# Reshaping a nanobody against a Ner DNA-binding domain

Target, a bacterial Ner winged helix-turn-helix DNA-binding domain-containing protein: MDKCQVVDIPSDLEKKREWIKYMLKIQGLSLAALGRKHKTSRQVVSTALYKPSPRWEHEIATALGMKPSEIWPERYDEEYEISLRHKEAS

Starting nanobody: QVQLAESGGGLVQPGGSLRLSCSASGGKFRINAMGWYRQAPGKQRELVASILLLRREKTNYADSVKGRFTISRDNVEKRVYLEMNNLKPEDTAVYYCNAFNAEGEYWGQGTQVTVSS

Predicted starting complex, target first:
Amino acid sequence: MDKCQVVDIPSDLEKKREWIKYMLKIQGLSLAALGRKHKTSRQVVSTALYKPSPRWEHEIATALGMKPSEIWPERYDEEYEISLRHKEAS
Amino acid sequence: QVQLAESGGGLVQPGGSLRLSCSASGGKFRINAMGWYRQAPGKQRELVASILLLRREKTNYADSVKGRFTISRDNVEKRVYLEMNNLKPEDTAVYYCNAFNAEGEYWGQGTQVTVSS
């Protein structure tokens, strides 16, 4: 079975940033192109590579066909939120 | 270390077809993307077609080859293909397979495609 279900993303922050840029590039995109599409600068879009920026995380991830939590799992906690809601039910 | 091997190049008449193949082997990490670039004499290497191998496959093509070239992947083997139809003299170039994973970028040695009557 030849499937890419597990995505190996660099854990090193600089390598992850370069990985993201390359994955956009090979699709004919770029941080600058995403900025132009959304009428903003490359610098604004690139903020997501360095710190939490939910809108631009979404736009980058969508361009790659991924969820933001798959690229930046440390920034998202869906399971924790679900668990907290269950604990409050009493 | 990822090793890339291209095949399928050759000499073909205008309007003809060729199918390039690239197999990937080795490496510690899964391949995240593969693609085909080409370089004609005196010109810069340019992206021709690519396929992302993430959660979903996503393909991309240069404008100059849209509707004529198709990139695809073999479900059974770690292999990508470039089906080239309605070939034109301006498609003459060395075609390189390219792959990218968590550790970096890898290139094949290239295969010559020549379109001439």

The site combines the target's helical residues Trp19, Tyr22, Met23, Ile26, Gln27, Ala63, Leu64 and Glu70 with a loop from Val7 to Pro10. All structures and binding effects here are computed, not measured. Substitutions are always in the binder, numbered sequentially along the chain, and each candidate is built on and compared with the running best.

## Candidate 1

Q: True or false: p.Ala33Pro, p.Leu52Glu, p.Leu53Met and p.Lys58Arg together cost predicted binding.

A: True, a great deal. No reliable pose emerges. Binder Ala33 (CDR1) and Leu52 (CDR2) originally rest on target Met23, so a rigid proline or a charge may fit poorly, but no single cause is isolated.

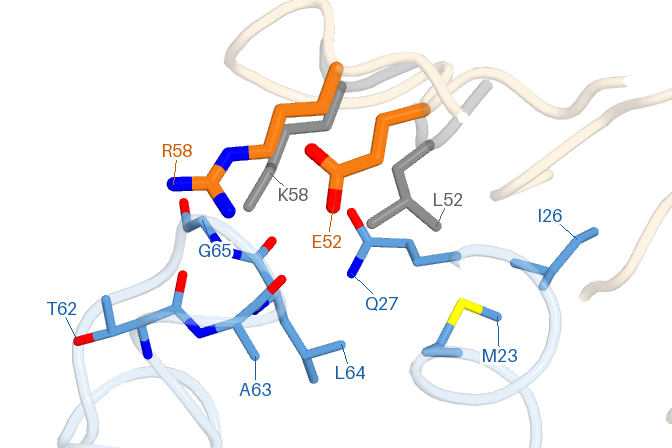
p.Lys58Arg and p.Leu52Glu overlaid on the earlier pose near target Met23, Gln27 and Ala63, with old side chains gray, new ones orange and target residues blue. In every panel, a dashed line is a polar contact in that particular model; the text goes by what most predictions agree on, which may be fewer bonds.

## Candidate 2

Q: Is the p.Asn101Gln variant a stronger predicted binder?

A: No, it is expected to bind about as well. This CDR3 asparagine only grazes target Trp19, and glutamine finds no lasting partner, so little seems at stake.

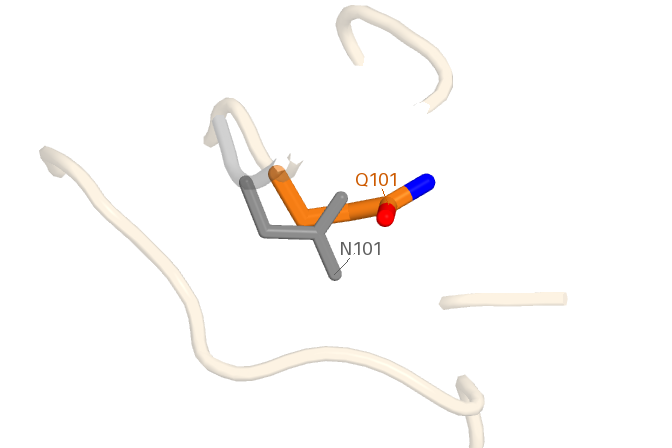
p.Asn101Gln, with no target residue close enough to draw.

## Candidate 3

Q: Might p.Leu54Glu weaken predicted binding?

A: Yes, it is weaker, and the pose becomes uncertain. The CDR2 leucine lies against target Val7, Trp19, Leu64 and Met66. A carboxylate in that nonpolar patch would probably shed water without gaining a partner.

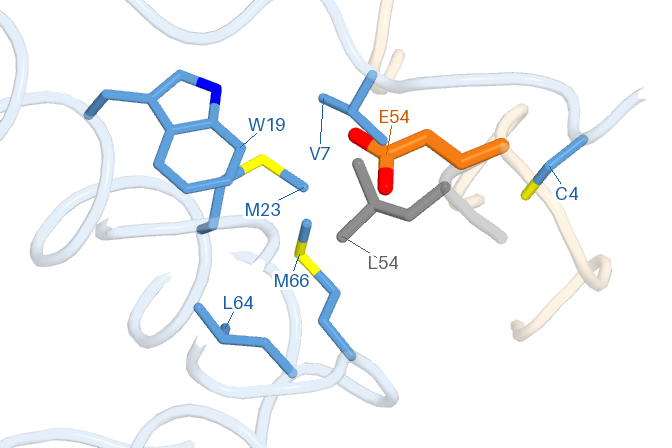
p.Leu54Glu beside target Val7, Trp19, Leu64 and Met66.

## Candidate 4

Q: State whether combining p.Asn32Met, p.Gly35Gln, p.Arg55Tyr and p.Asn101Gly is favourable for modelled binding.

A: Strongly unfavourable, leaving no dependable pose. Methionine cannot reproduce binder Asn32's hydrogen bond to target Trp19, nor tyrosine binder Arg55's salt bridge to target Glu70. Either loss might contribute, as might the other substitutions.

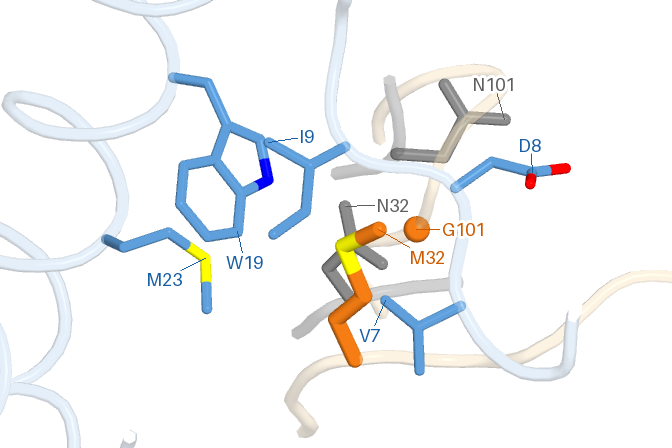
p.Asn32Met and p.Asn101Gly near target Asp8, Trp19 and Met23.

## Candidate 5

Q: Is the predicted effect of p.Lys58Arg alone positive, negative or null?

A: Positive, and this becomes the running best. The CDR2 lysine hydrogen-bonds to the backbone of target Ala63. Arginine keeps that bond and also reaches target Gln27. Its broad guanidinium group can bridge separate acceptors, which plausibly outweighs the packing lost elsewhere on target Ile26 and Leu64.

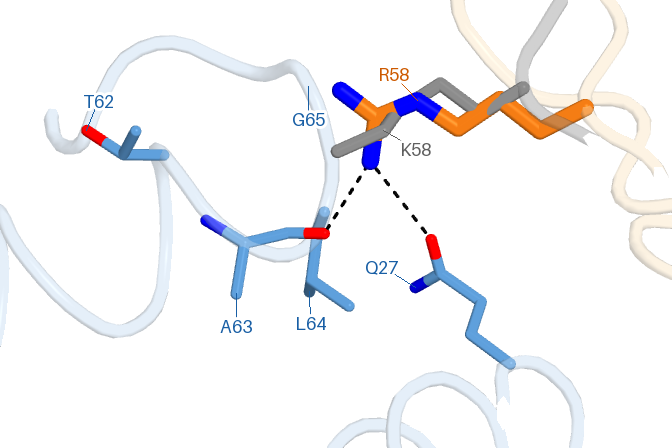
p.Lys58Arg beside target Gln27 and Ala63.

## Candidate 6

Q: True or false: p.Phe29His, p.Arg58Lys, p.Asn101Asp and p.Ala102Pro together reduce predicted binding.

A: True, sharply. Returning to lysine forfeits the bond to target Gln27, and histidine only brushes target Asp8, where phenylalanine packs. Aspartate has no stable contact, while proline keeps alanine's contacts with target Asp8 and Pro10. The blame cannot be apportioned.

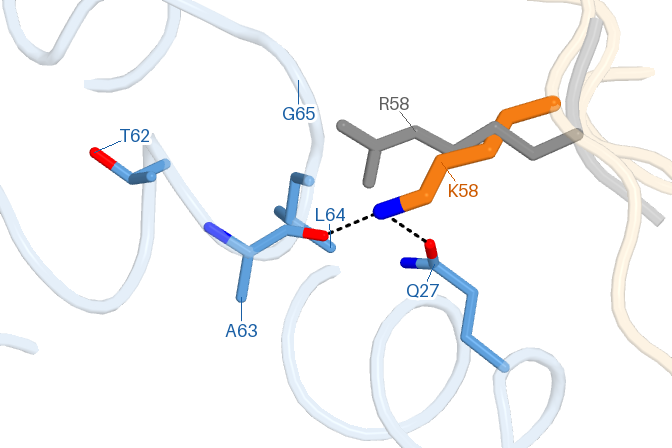
p.Arg58Lys beside target Gln27 and Ala63.

## Candidate 7

Q: Does p.Ala102Pro alone give a stronger predicted binder?

A: No, a much weaker one, without a trustworthy pose. The CDR3 alanine sits against target Asp8 and Pro10. Proline restricts the backbone, perhaps in a way this version of CDR3 cannot accommodate.

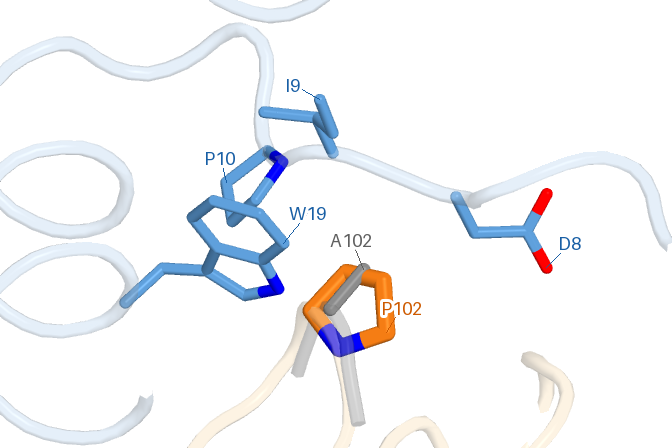
p.Ala102Pro near target Asp8, Ile9 and Pro10.

## Candidate 8

Q: Would p.Arg30His, p.Arg55Ile, p.Arg58Leu and p.Glu103Asp together weaken modelled binding?

A: Not weaker, just about equivalent. Binder His30 trades a salt bridge to target Asp8 for hydrogen bonding and packing. Ile55 loses the salt bridge to target Glu70, but escapes the like charge of target Lys67 and packs on target Val7 and Met66. Leu58 gives up side-chain hydrogen bonds, instead touching target Leu64 and bonding to target Gln27 through its backbone. Binder Asp103 makes no lasting contact. Gains and losses may cancel.

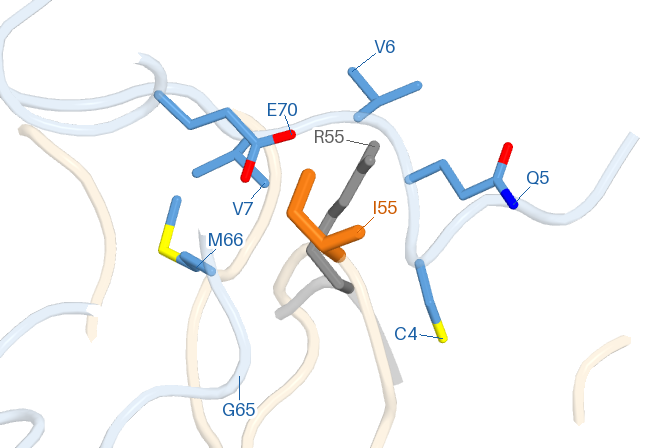
p.Arg55Ile among target Val7, Met66 and Glu70.

## Candidate 9

Q: State whether p.Phe100Lys is favourable or unfavourable for predicted binding.

A: Unfavourable. Like the phenylalanine, this CDR3 lysine touches target Trp19, Tyr22 and Met23, but it brings a charge to a largely nonpolar surface, a likely cost. Binder Arg30 also loses its salt bridge to target Asp8.

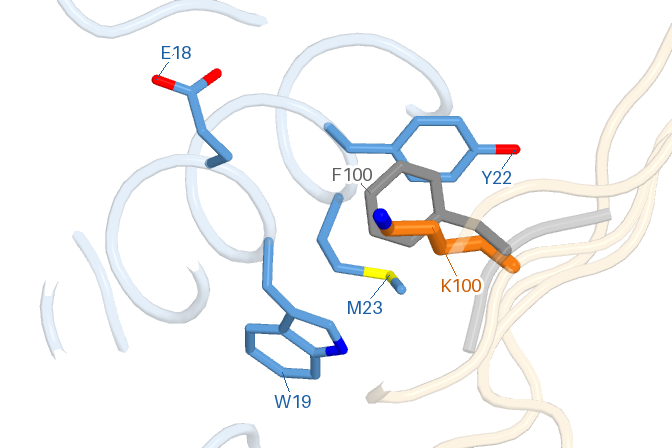
p.Phe100Lys against target Trp19, Tyr22 and Met23.

## Candidate 10

Q: Is the effect of p.Ala33Lys on computed affinity positive, negative or null?

A: Strongly negative, and no convincing pose remains. Alanine's methyl group rests on target Met23, where a long, charged side chain probably finds neither room nor a partner.

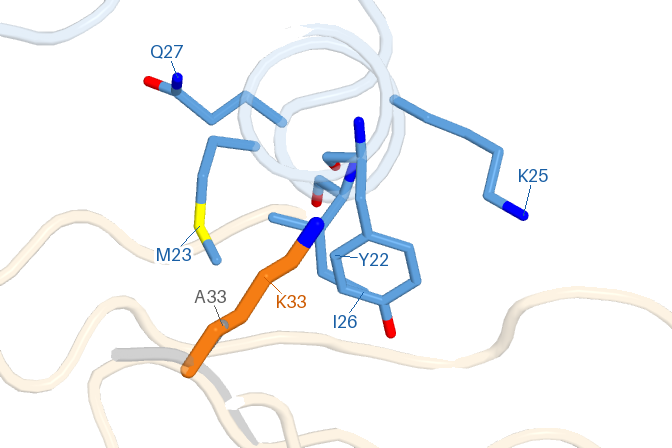
p.Ala33Lys overlaid on the earlier pose near target Met23 and Ile26.

## Candidate 11

Q: True or false: p.Phe29Tyr, p.Ser50Glu, p.Leu54Ile and p.Arg58Glu together cost predicted binding.

A: True, heavily, with the pose unresolved. Binder Ser50 and Arg58 hydrogen-bond to the backbones of target Ile26 and Ala63, respectively. Glutamate cannot donate to backbone carbonyls, a plausible problem, although the milder substitutions may matter too.

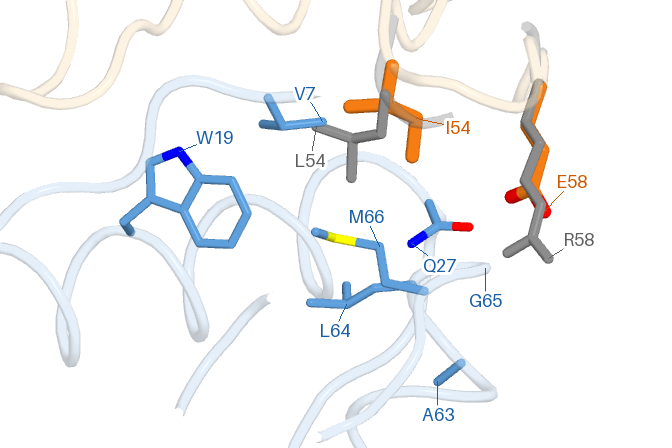
p.Leu54Ile and p.Arg58Glu overlaid on the earlier pose near target Val7, Trp19, Gln27 and Ala63.

## Candidate 12

Q: Is the p.Phe100Ile variant a stronger predicted binder?

A: Yes, much stronger, and it becomes the running best. Isoleucine keeps target Tyr22 and Met23 but exchanges target Trp19 for Ile26. Binder Ala33, Leu47 and Leu54 gain packing on target Ile26, Gln27 and Met23, respectively. A compact, uncharged side chain seems to seat the binder better on this helix, despite losses that include binder Asn98's hydrogen bond to target Tyr22.

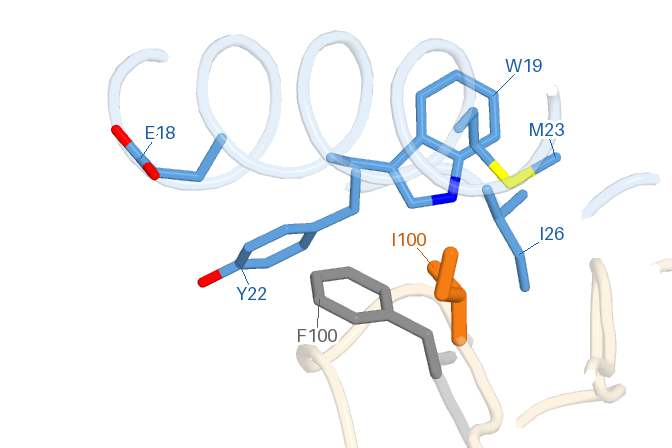
p.Phe100Ile among target Trp19, Tyr22, Met23 and Ile26.

## Candidate 13

Q: With binder Ile100 in place, might p.Ala102Pro weaken predicted binding?

A: No, it is roughly equivalent, and alanine stays. Proline keeps the contacts with target Ile9 and Pro10 and adds target Asp8, while binder Arg30 loses its backbone hydrogen bond to that aspartate. Comparison with candidate 7 suggests that tolerance for proline depends on binder residue 100.

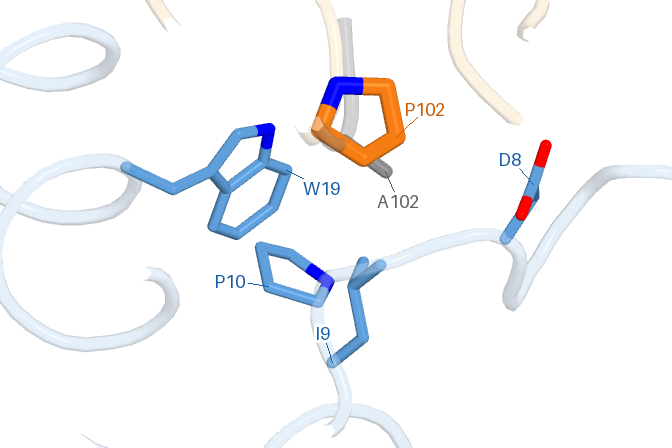
p.Ala102Pro near target Asp8, Ile9 and Pro10.

## Candidate 14

Q: State whether combining p.Phe29Gly, p.Asn32Thr, p.Gly35Asn and p.Ser50Ala is favourable for modelled binding.

A: Unfavourable. Glycine nearly lets go of target Asp8, threonine holds target Trp19 but loses Met23, and alanine cannot hydrogen-bond to target Ile26. Binder Asn35 gains packing on that isoleucine, apparently too little to compensate. No substitution's share is isolated.

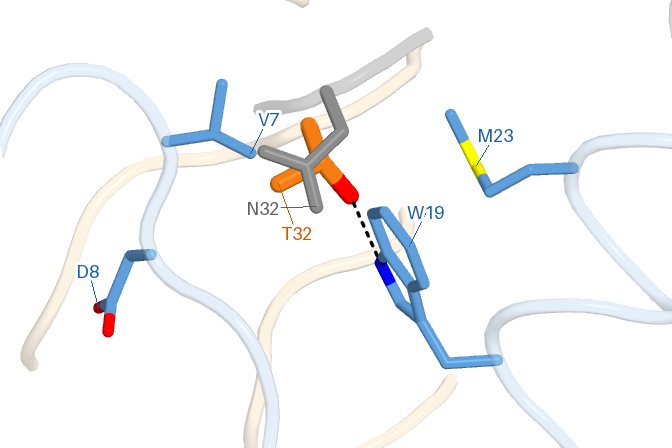
p.Asn32Thr near target Trp19 and Met23.

## Candidate 15

Q: Is the combined predicted effect of p.Phe29His, p.Arg30Ser, p.Asn101Thr and p.Glu103Gly positive, negative or null?

A: Positive, giving a new running best. In CDR1, His29 retains packing on target Asp8 and adds a hydrogen bond, while Ser30 largely withdraws from it. Binder residues 101 and 103 remain peripheral. Histidine may suit the aspartate, but it forms no such bond in candidate 6, and the credit belongs to the whole set.

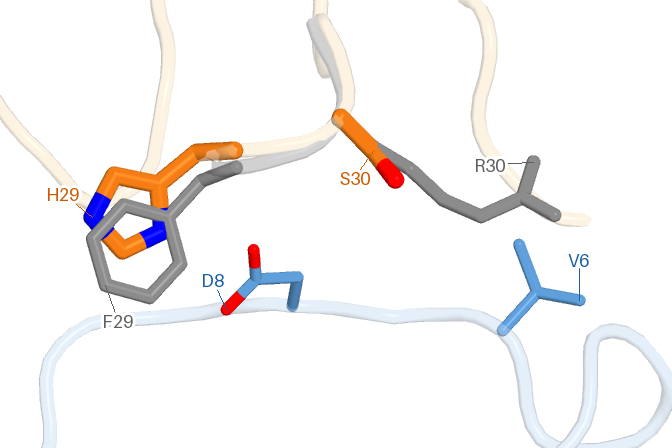
p.Arg30Ser and p.Phe29His beside target Val6 and Asp8.

## Candidate 16

Q: True or false: p.Arg56Gly, p.Ile100Asn, p.Thr101Tyr and p.Glu105Tyr together reduce predicted binding.

A: True, severely, and the pose is no longer credible. Polar asparagine replaces the isoleucine lying on target Tyr22, Met23 and Ile26, making it a reasonable but unproven suspect. Binder Glu105's contact with target Tyr22 is also at stake.

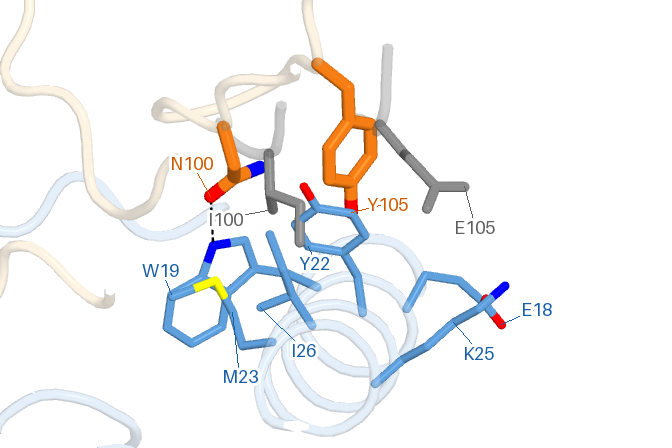
p.Ile100Asn and p.Glu105Tyr near target Tyr22, Met23 and Ile26.

## The resulting design

Candidate 15 is the overall best, carrying p.Phe29His, p.Arg30Ser, p.Lys58Arg, p.Phe100Ile, p.Asn101Thr and p.Glu103Gly. It has a confidently modelled interface and is predicted to bind far better than the start.

Final sequence: QVQLAESGGGLVQPGGSLRLSCSASGGKHSINAMGWYRQAPGKQRELVASILLLRRERTNYADSVKGRFTISRDNVEKRVYLEMNNLKPEDTAVYYCNAITAGGEYWGQGTQVTVSS

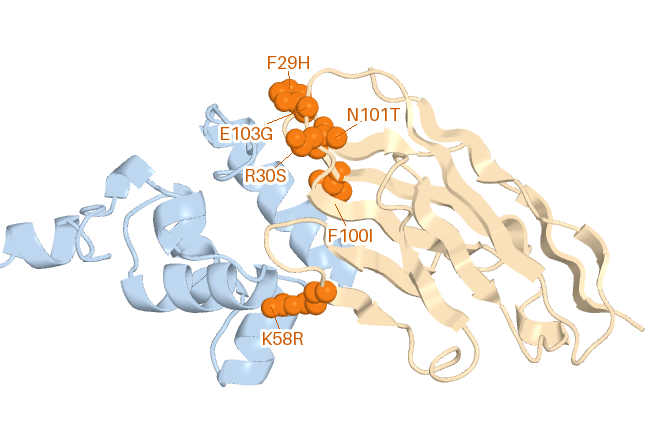
The final complex, with the target pale blue, the binder pale orange and side chains that differ from the start as orange spheres.

## What this target wants

The predictions favour a nonpolar core over target Tyr22, Met23 and Ile26. At binder position 100, isoleucine does better than phenylalanine, and lysine worse. Alanine at 33 and leucines at 47, 52 and 54 complete the packing.

Around that core, the favoured design places hydrogen-bonding side chains. Binder Arg58 bridges target Gln27 and the backbone of Thr62 and Ala63. Binder Asn32 meets target Trp19, Ser50 the backbone of target Ile26, and His29 target Asp8, though these are never changed alone. Binder Arg55 pairs with target Glu70, but can be replaced within a compensating set.

The predictions disfavour lysine at binder positions 33 and 100 and glutamate at 54, all charges on nonpolar surfaces. Proline at 102 is neutral at best, and costly alongside binder Phe100.